# Fitting a nanobody to the ADP-ribose pyrophosphatase YjhB

This site on YjhB, a NUDIX enzyme from Actinomycetes, mixes hydrophobic strand residues with arginines and many acidic side chains. A binder must cover the nonpolar surface while compensating for the water it strips from charged groups. All structures and outcomes here are computed, not measured, and may be mistaken.

Target sequence: MVTPENVLVAAGVLVRQQLGGQVLLQLRSDDGTWGLPGGRLEPGETLERAARRELWEETGLTAGQLRQLDVYSGPEFVVRYPDGYAAYVVGATFETSEFSGRLRADDAGETAGLAWFSEDRLPVQVNPYNRLVLRRAGLQL

Starting nanobody: QLQLVESGGGLVQAGGSMRLSCAASRNHRFLYVGWHRQAPGKQRELVAKIIDGSINYADSVKGRFTISRDNTKNTVYLQMNSLKVEDTAVYYCAARRYFSATLYWGQGTQVTVSS

This is the structural model for those sequences.
Amino acid sequence: MVTPENVLVAAGVLVRQQLGGQVLLQLRSDDGTWGLPGGRLEPGETLERAARRELWEETGLTAGQLRQLDVYSGPEFVVRYPDGYAAYVVGATFETSEFSGRLRADDAGETAGLAWFSEDRLPVQVNPYNRLVLRRAGLQL
Amino acid sequence: QLQLVESGGGLVQAGGSMRLSCAASRNHRFLYVGWHRQAPGKQRELVAKIIDGSINYADSVKGRFTISRDNTKNTVYLQMNSLKVEDTAVYYCAARRYFSATLYWGQGTQVTVSS
């Protein structure tokens, strides 16, 4: 297994329903696992702007107020892709219960890989990177 | 929704040149952009890719094809020189964003190389 020589900066959003506390997760089609909506910081963005943009792009939701929940880094935060690309991730997790818009859906009747989960019924298919991120965000995995 | 649109295909004589373009409908930074092709009766194969700035080519096209991207135009190109009849195929553009679960594909553009 090749040691990553790349570093990426990421931002993600933990979206919570105000009542009931369900959280929004996204299914990743490249490895079949769940994680937070999020993505790469682009040149010139703040972490908050990146989180807001990625939430909208991935889910169709527009966040209201975002609160910075966590910043993570270290050798355990690694992403690997099937084509061999790998990177260490420095990232931030934001939280919001203020949002508007409609979840982006597949017109063929399949979800876009988005679902709400109760915190006591989180999905099993979570890769090591996303497990660490979700645990640090306070979710029991 | 992200869409990829290929253009530039058509008929060309062996030995000739052609440039394919792939425009993305939204301004994204992609971890992966690539060109694949499918010849009649064959499986789709990788032709050329850029992954986080690193470029790779299939052996069959090295020295003849060049992949490039223009981030200001959100477009990926495949310059094909010294074309051979065996390069005849439908050429597909593919892309994946950073941290994305989705590999997006274009609808393809036909390249036909006549002897």
């Amino acid at each position: 297994m090749v040691t990553p020589e790349n570093v990426l900066v990421a931002a993600g959003v933990l979206v919570r329903q105000q009542l009931g506390g369900q959280v929004l997760l996204q299914l990743r089609s490249d490895d079949g696992t769940w994680g937070l909506p999020g993505g790469r910081l682009e040149p010139g963005e703040t972490l908050e702007r990146a989180a807001r943009r990625e939430l909208w792009e991935e889910t169709g939701l527009t966040a209201g107020q975002l609160r910075q929940l966590d910043v993570y880094s270290g050798p355990e935060f690694v992403v690997r892709y099937p084509d061999g690309y790998a990177a260490y991730v420095v990232g931030a997790t934001f939280e919001t219960s203020e949002f508007s818009g409609r979840l982006r859906a597949d017109d063929a009747g399949e979800t876009a890989g988005l679902a709400w989960f109760s915190e006591d019924r989180l999905p099993v298919q979570v890769n090591p990177y996303n497990r660490l991120v979700l645990r640090r965000a306070g979710l029991q995995l | 929704q992200l869409q990829l649109v290929e253009s530039g295909g058509g008929l060309v004589q062996a030995g000739g040149s052609m440039r394919l373009s792939c425009a993305a409908s939204r301004n994204h930074r992609f971890l992966y952009v690539g060109w694949h092709r499918q010849a009649p009766g064959k499986q789709r194969e990788l032709v050329a890719k850029i992954i986080d700035g690193s470029i790779n080519y299939a052996d069959s096209v090295k020295g003849r094809f060049t992949i490039s991207r223009d981030n200001t135009k959100n477009t990926v190109y495949l310059q094909m020189n010294s074309l051979k009849v065996e390069d005849t195929a439908v050429y597909y553009c593919a892309a994946r964003r950073y941290f994305s679960a989705t590999l997006y594909w274009g609808q393809g553009t036909q390249v036909t190389v006549s002897s």

Numbering is sequential along each chain, with no antibody scheme. Every mutation is in the binder, and each trial is compared with the incumbent, the best design so far.

Trial 1. In CDR3, R97 forms salt bridges with target E57 and E58, while A101 touches target R28 and hydrogen-bonds to S29. Do R97->Q and A101->Y strengthen binding? Result: No, predicted binding stays about the same, and neither is kept. The pose shifts: Q97 grazes target Y81, Y101 meets target D30 and D31, and binder R29 pairs with target E42. These gains may offset the lost bridges.

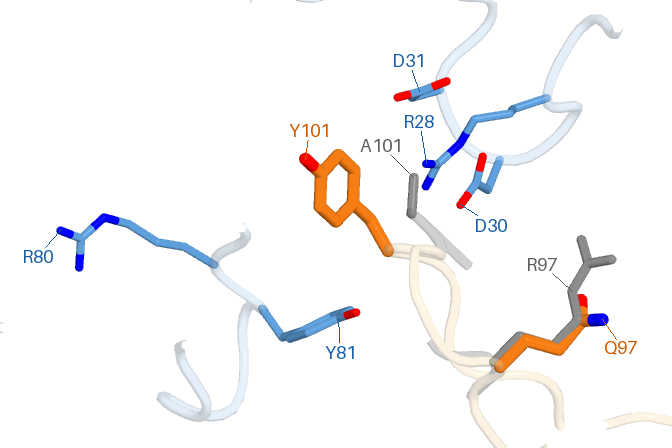
R97->Q and A101->Y near target D30, D31 and Y81, with the old binder overlaid on the new pose (old side chains gray, new orange, target blue). Throughout, dashed lines are the polar contacts of just the one model drawn; the text follows the consensus of the predictions, so the two can differ.

Trial 2. R26 in CDR1 lies near the like charge of target R104, and R97 pairs with target E57 and E58. Suppose R26->N and R97->H are introduced: what happens to binding? Result: It probably weakens, so the incumbent stays. The variant cannot be placed reliably. Histidine, shorter and mostly neutral, may replace arginine poorly, but trial 1 loses the same bridges without net harm.

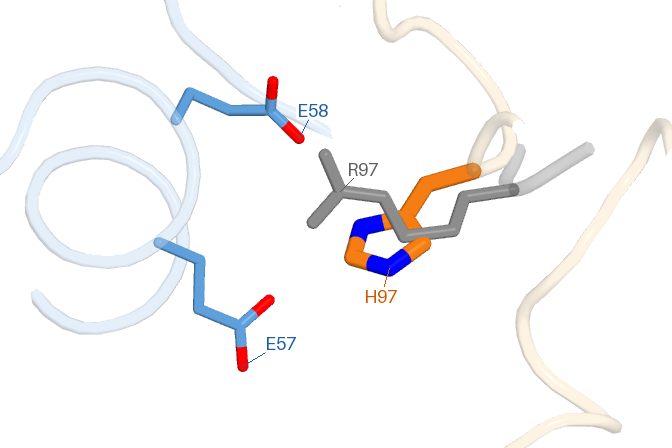
R97->H beside target E57 and E58.

Trial 3. L31 in CDR1 rests against target Y81 and Y85. F99 in CDR3 occupies a pocket formed by target L8, A10, G39, R40, V79 and V89. Do L31->R and F99->Y leave binding intact? Result: No, they are predicted to impair it. The new contacts are uncertain. Both mutations bring polar groups into largely nonpolar contacts, and either could be costly.

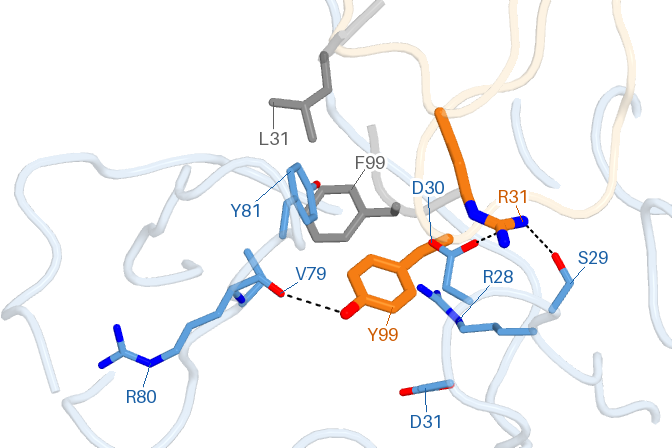
F99->Y and L31->R with target R28, D30, V79 and Y81.

Trial 4. D52 in CDR2 touches and hydrogen-bonds to target Y85, while F99 fills the pocket. Is the variant with D52->W and F99->D a stronger or weaker binder than the incumbent? Result: Weaker, by prediction. No dependable pose emerges. Burying a carboxylate among hydrophobic residues is a plausible penalty, though the bulky tryptophan may contribute.

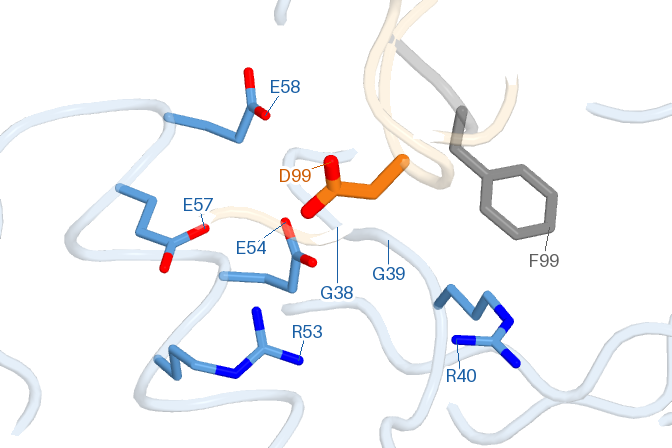
F99->D overlaid on the earlier pose, with target G39, R40, E54 and E57.

Trial 5. L31 contacts target Y81 and Y85, and Y98 in CDR3 lies against target L8 and R40. Would skipping L31->R with Y98->G mean missing a better binder? Result: No, predicted binding declines sharply. The binding geometry is unresolved. Glycine removes a ring and may loosen the loop, but its effect cannot be separated from the arginine's.

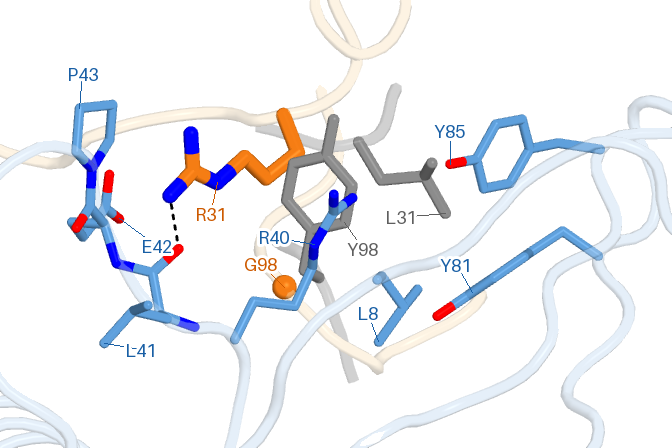
L31->R and Y98->G with target L8, R40, Y81 and Y85.

Trial 6. F99 sits in the pocket, and A101 meets target R28 and S29. Is F99->I with A101->V an upgrade over the incumbent? Result: No, it is a predicted downgrade. No trustworthy contacts can be assigned. Both replacements are hydrophobic, so shape may be the trouble: each branches next to the backbone, and isoleucine lacks a flat ring.

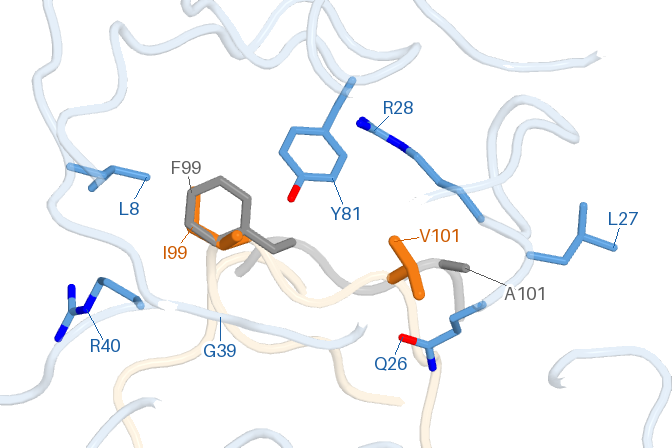
F99->I and A101->V near target L8, R28, R40 and Y81.

Trial 7. D52 makes its hydrogen bond with target Y85. Does D52->E strengthen binding? Result: No, computed binding stays about the same, and D52 remains. The longer glutamate still touches target Y85 but loses the hydrogen bond, which suggests that this bond adds little.

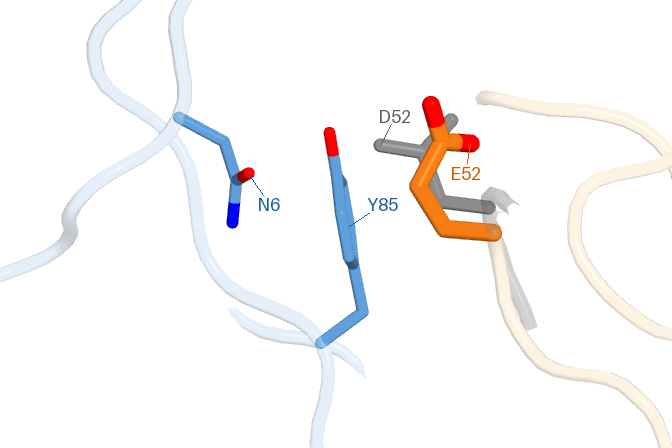
D52->E beside target N6 and Y85.

Trial 8. R29 in CDR1 touches target E42 and P43, close to the positive R40, while L31 leans on target Y81 and Y85. Suppose R29->I and L31->E are introduced: how does binding respond? Result: It probably weakens greatly. The model settles on no clear pose. Every variant with a charge at position 31 fares worse, hinting at a nonpolar preference, although each carries a second mutation.

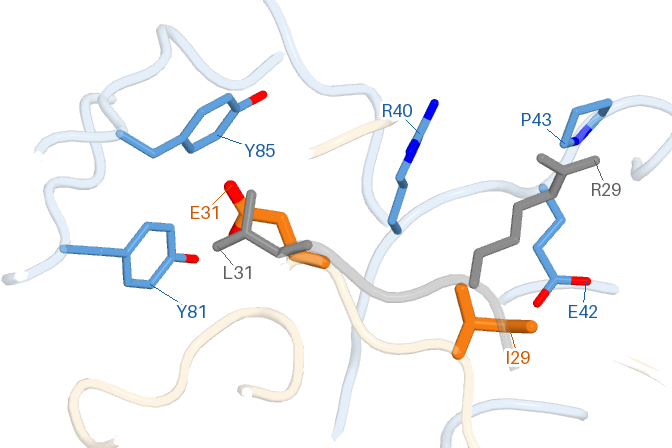
L31->E and R29->I with target R40, E42, Y81 and Y85.

Trial 9. In CDR3, S100 only brushes target R28 and Y81, and Y104 has no steady contact. Do S100->R and Y104->H leave binding intact? Result: Yes, and they are predicted to improve it, so both enter the incumbent. R100 bridges to target E58 and E110 despite the nearby R28, and H104 hydrogen-bonds to target E110. Binder R97 also gains a salt bridge with target D106. Better pairing with these acids likely helps, though neither mutation is tested alone.

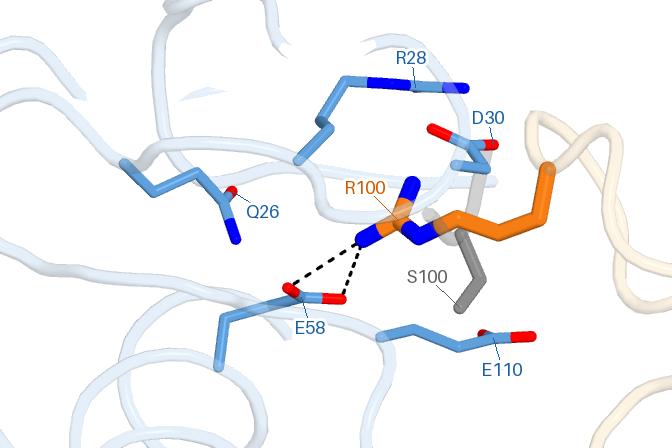
S100->R among target R28, E58 and E110.

Trial 10. R96 in CDR3 lies against target Y81 and P82 and forms a salt bridge with D83. Is the R96->N variant stronger or weaker than the incumbent? Result: Neither, it is modelled about on par, and R96 stays. N96 only skims target Y81 and P82, while binder R97 loses target E58 and touches A108. The bridge to target D83 appears dispensable.

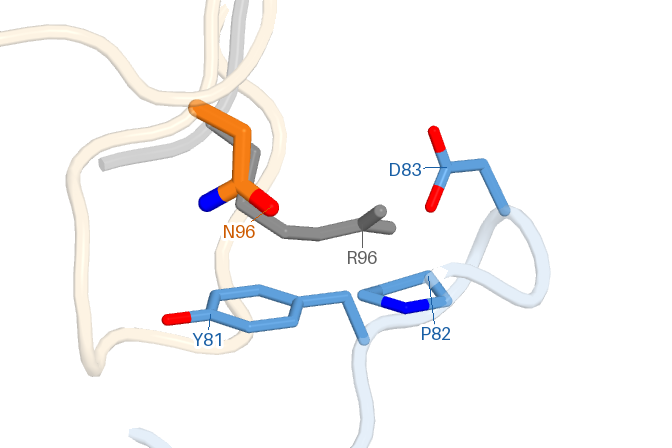
R96->N beside target Y81, P82 and D83.

Trial 11. R29 now pairs with target E42, and H104 hydrogen-bonds to target E110. Would dropping the variant with R29->D and H104->Y mean missing a better binder? Result: Yes, it is predicted to bind better, and both mutations carry forward. D29 forms a salt bridge with target R40, though it sits near the negative E42. The restored Y104 hydrogen-bonds to target E110 and the A108 backbone. Either the new charge pairing or tyrosine's longer reach could explain the gain.

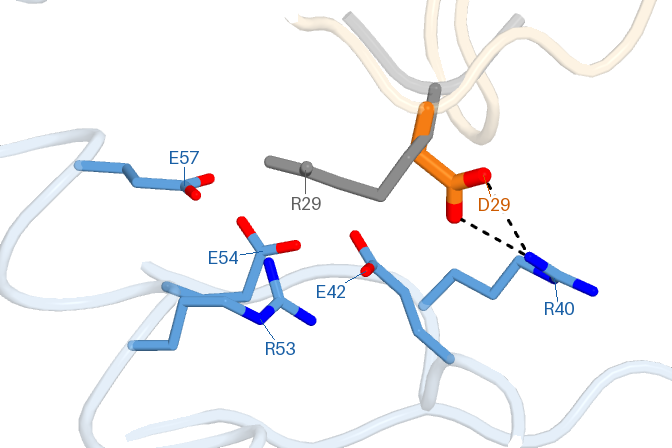
R29->D with target R40 and E42.

Trial 12. F99 still fills the pocket, its backbone hydrogen-bonded to target R28 and Y81. Is F99->H an upgrade? Result: No, it is a large predicted downgrade. The variant has no reliable placement, but this single mutation ties the loss to position 99. A smaller, polar ring probably cannot repay the cost of leaving water for this largely hydrophobic pocket.

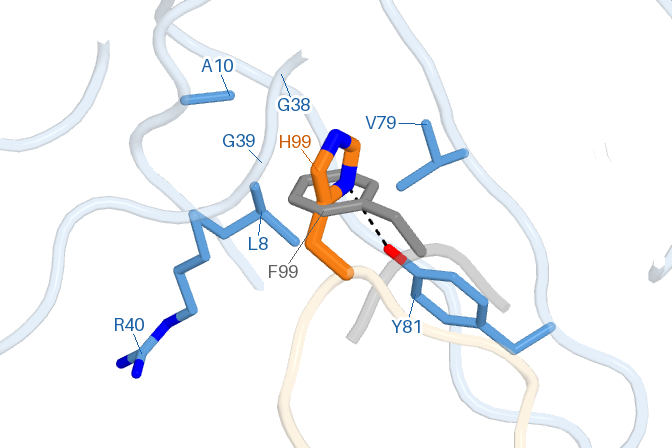
F99->H among target L8, A10, R40 and V79.

Trial 13. I51 in CDR2 touches target Y85, and F99 holds its pocket contacts. Do I51->A and F99->M strengthen binding? Result: No, predicted binding gets far weaker. The contacts cannot be read with confidence. Flexible methionine may fill the pocket less well than a rigid ring, and alanine may fall short of target Y85.

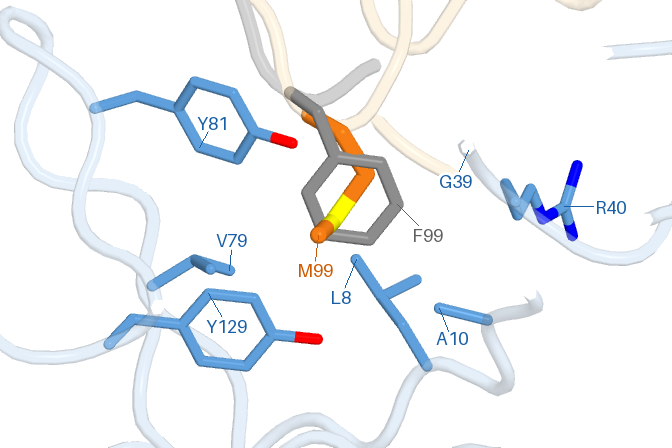
F99->M among target L8, A10, V79 and Y81.

Trial 14. A101 now touches target D30 and hydrogen-bonds to it through the binder's backbone. Suppose A101->M is introduced: what happens to binding? Result: It likely improves, and the variant becomes the incumbent. M101 keeps those contacts and also reaches target Y81. Added nonpolar contact with that ring is the probable reason.

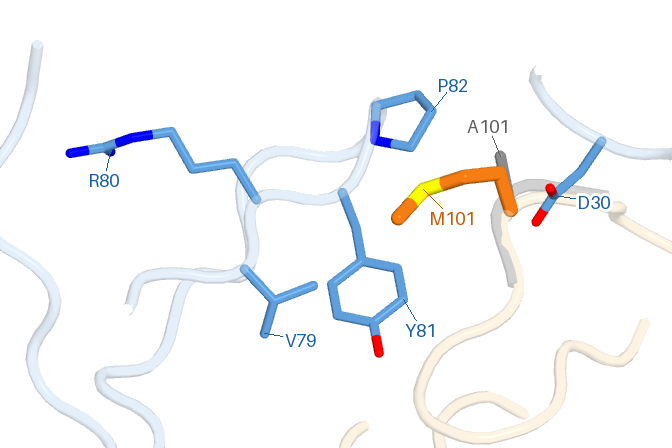
A101->M near target D30 and Y81.

Trial 15. R96 contacts target Y81 and D83, while R97 now bridges to target D106 and E110. Do R96->W and R97->H leave binding intact? Result: No, they severely impair predicted binding and are not kept. No convincing pose is found. Each arginine is replaced without net loss in an earlier trial, so losing both charges, or accommodating these rings, may be the problem.

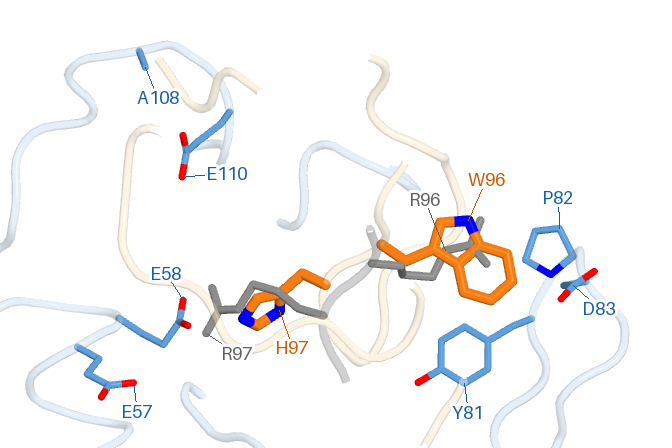
R96->W and R97->H with target Y81, D83 and E110.

The best design is that of trial 14, which differs from the start by R29->D, S100->R and A101->M. It is predicted to bind far better than the start, with moderate confidence in its modelled interface.

Final nanobody: QLQLVESGGGLVQAGGSMRLSCAASRNHDFLYVGWHRQAPGKQRELVAKIIDGSINYADSVKGRFTISRDNTKNTVYLQMNSLKVEDTAVYYCAARRYFRMTLYWGQGTQVTVSS

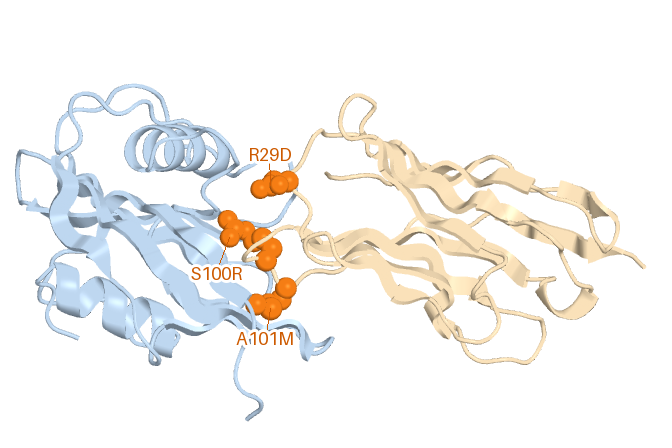
The final complex, with the target pale blue, the binder pale orange and side chains that differ from the start as orange spheres.

The predictions favor a hydrophobic center built on binder F99, which sits among target L8, A10, V79 and V89. Around it, Y98 covers target L8 and R40, while L31 and I51 meet the target's Y81 and Y85 patch, though the evidence for these three comes only from paired mutations. A longer nonpolar side chain at 101, methionine, helps by itself.

At the edges, they favor matched charges and hydrogen bonds: arginines at 97 and 100 facing the acids at target E58, D106 and E110, aspartate at 29 facing target R40, and tyrosine at 104 reaching target A108 and E110. Binder position 52 tolerates glutamate, and 96 tolerates asparagine. The predictions argue most clearly against replacing F99 and, more tentatively, against charge at 31, glycine at 98, histidine at 97, or removing R96 and R97 together.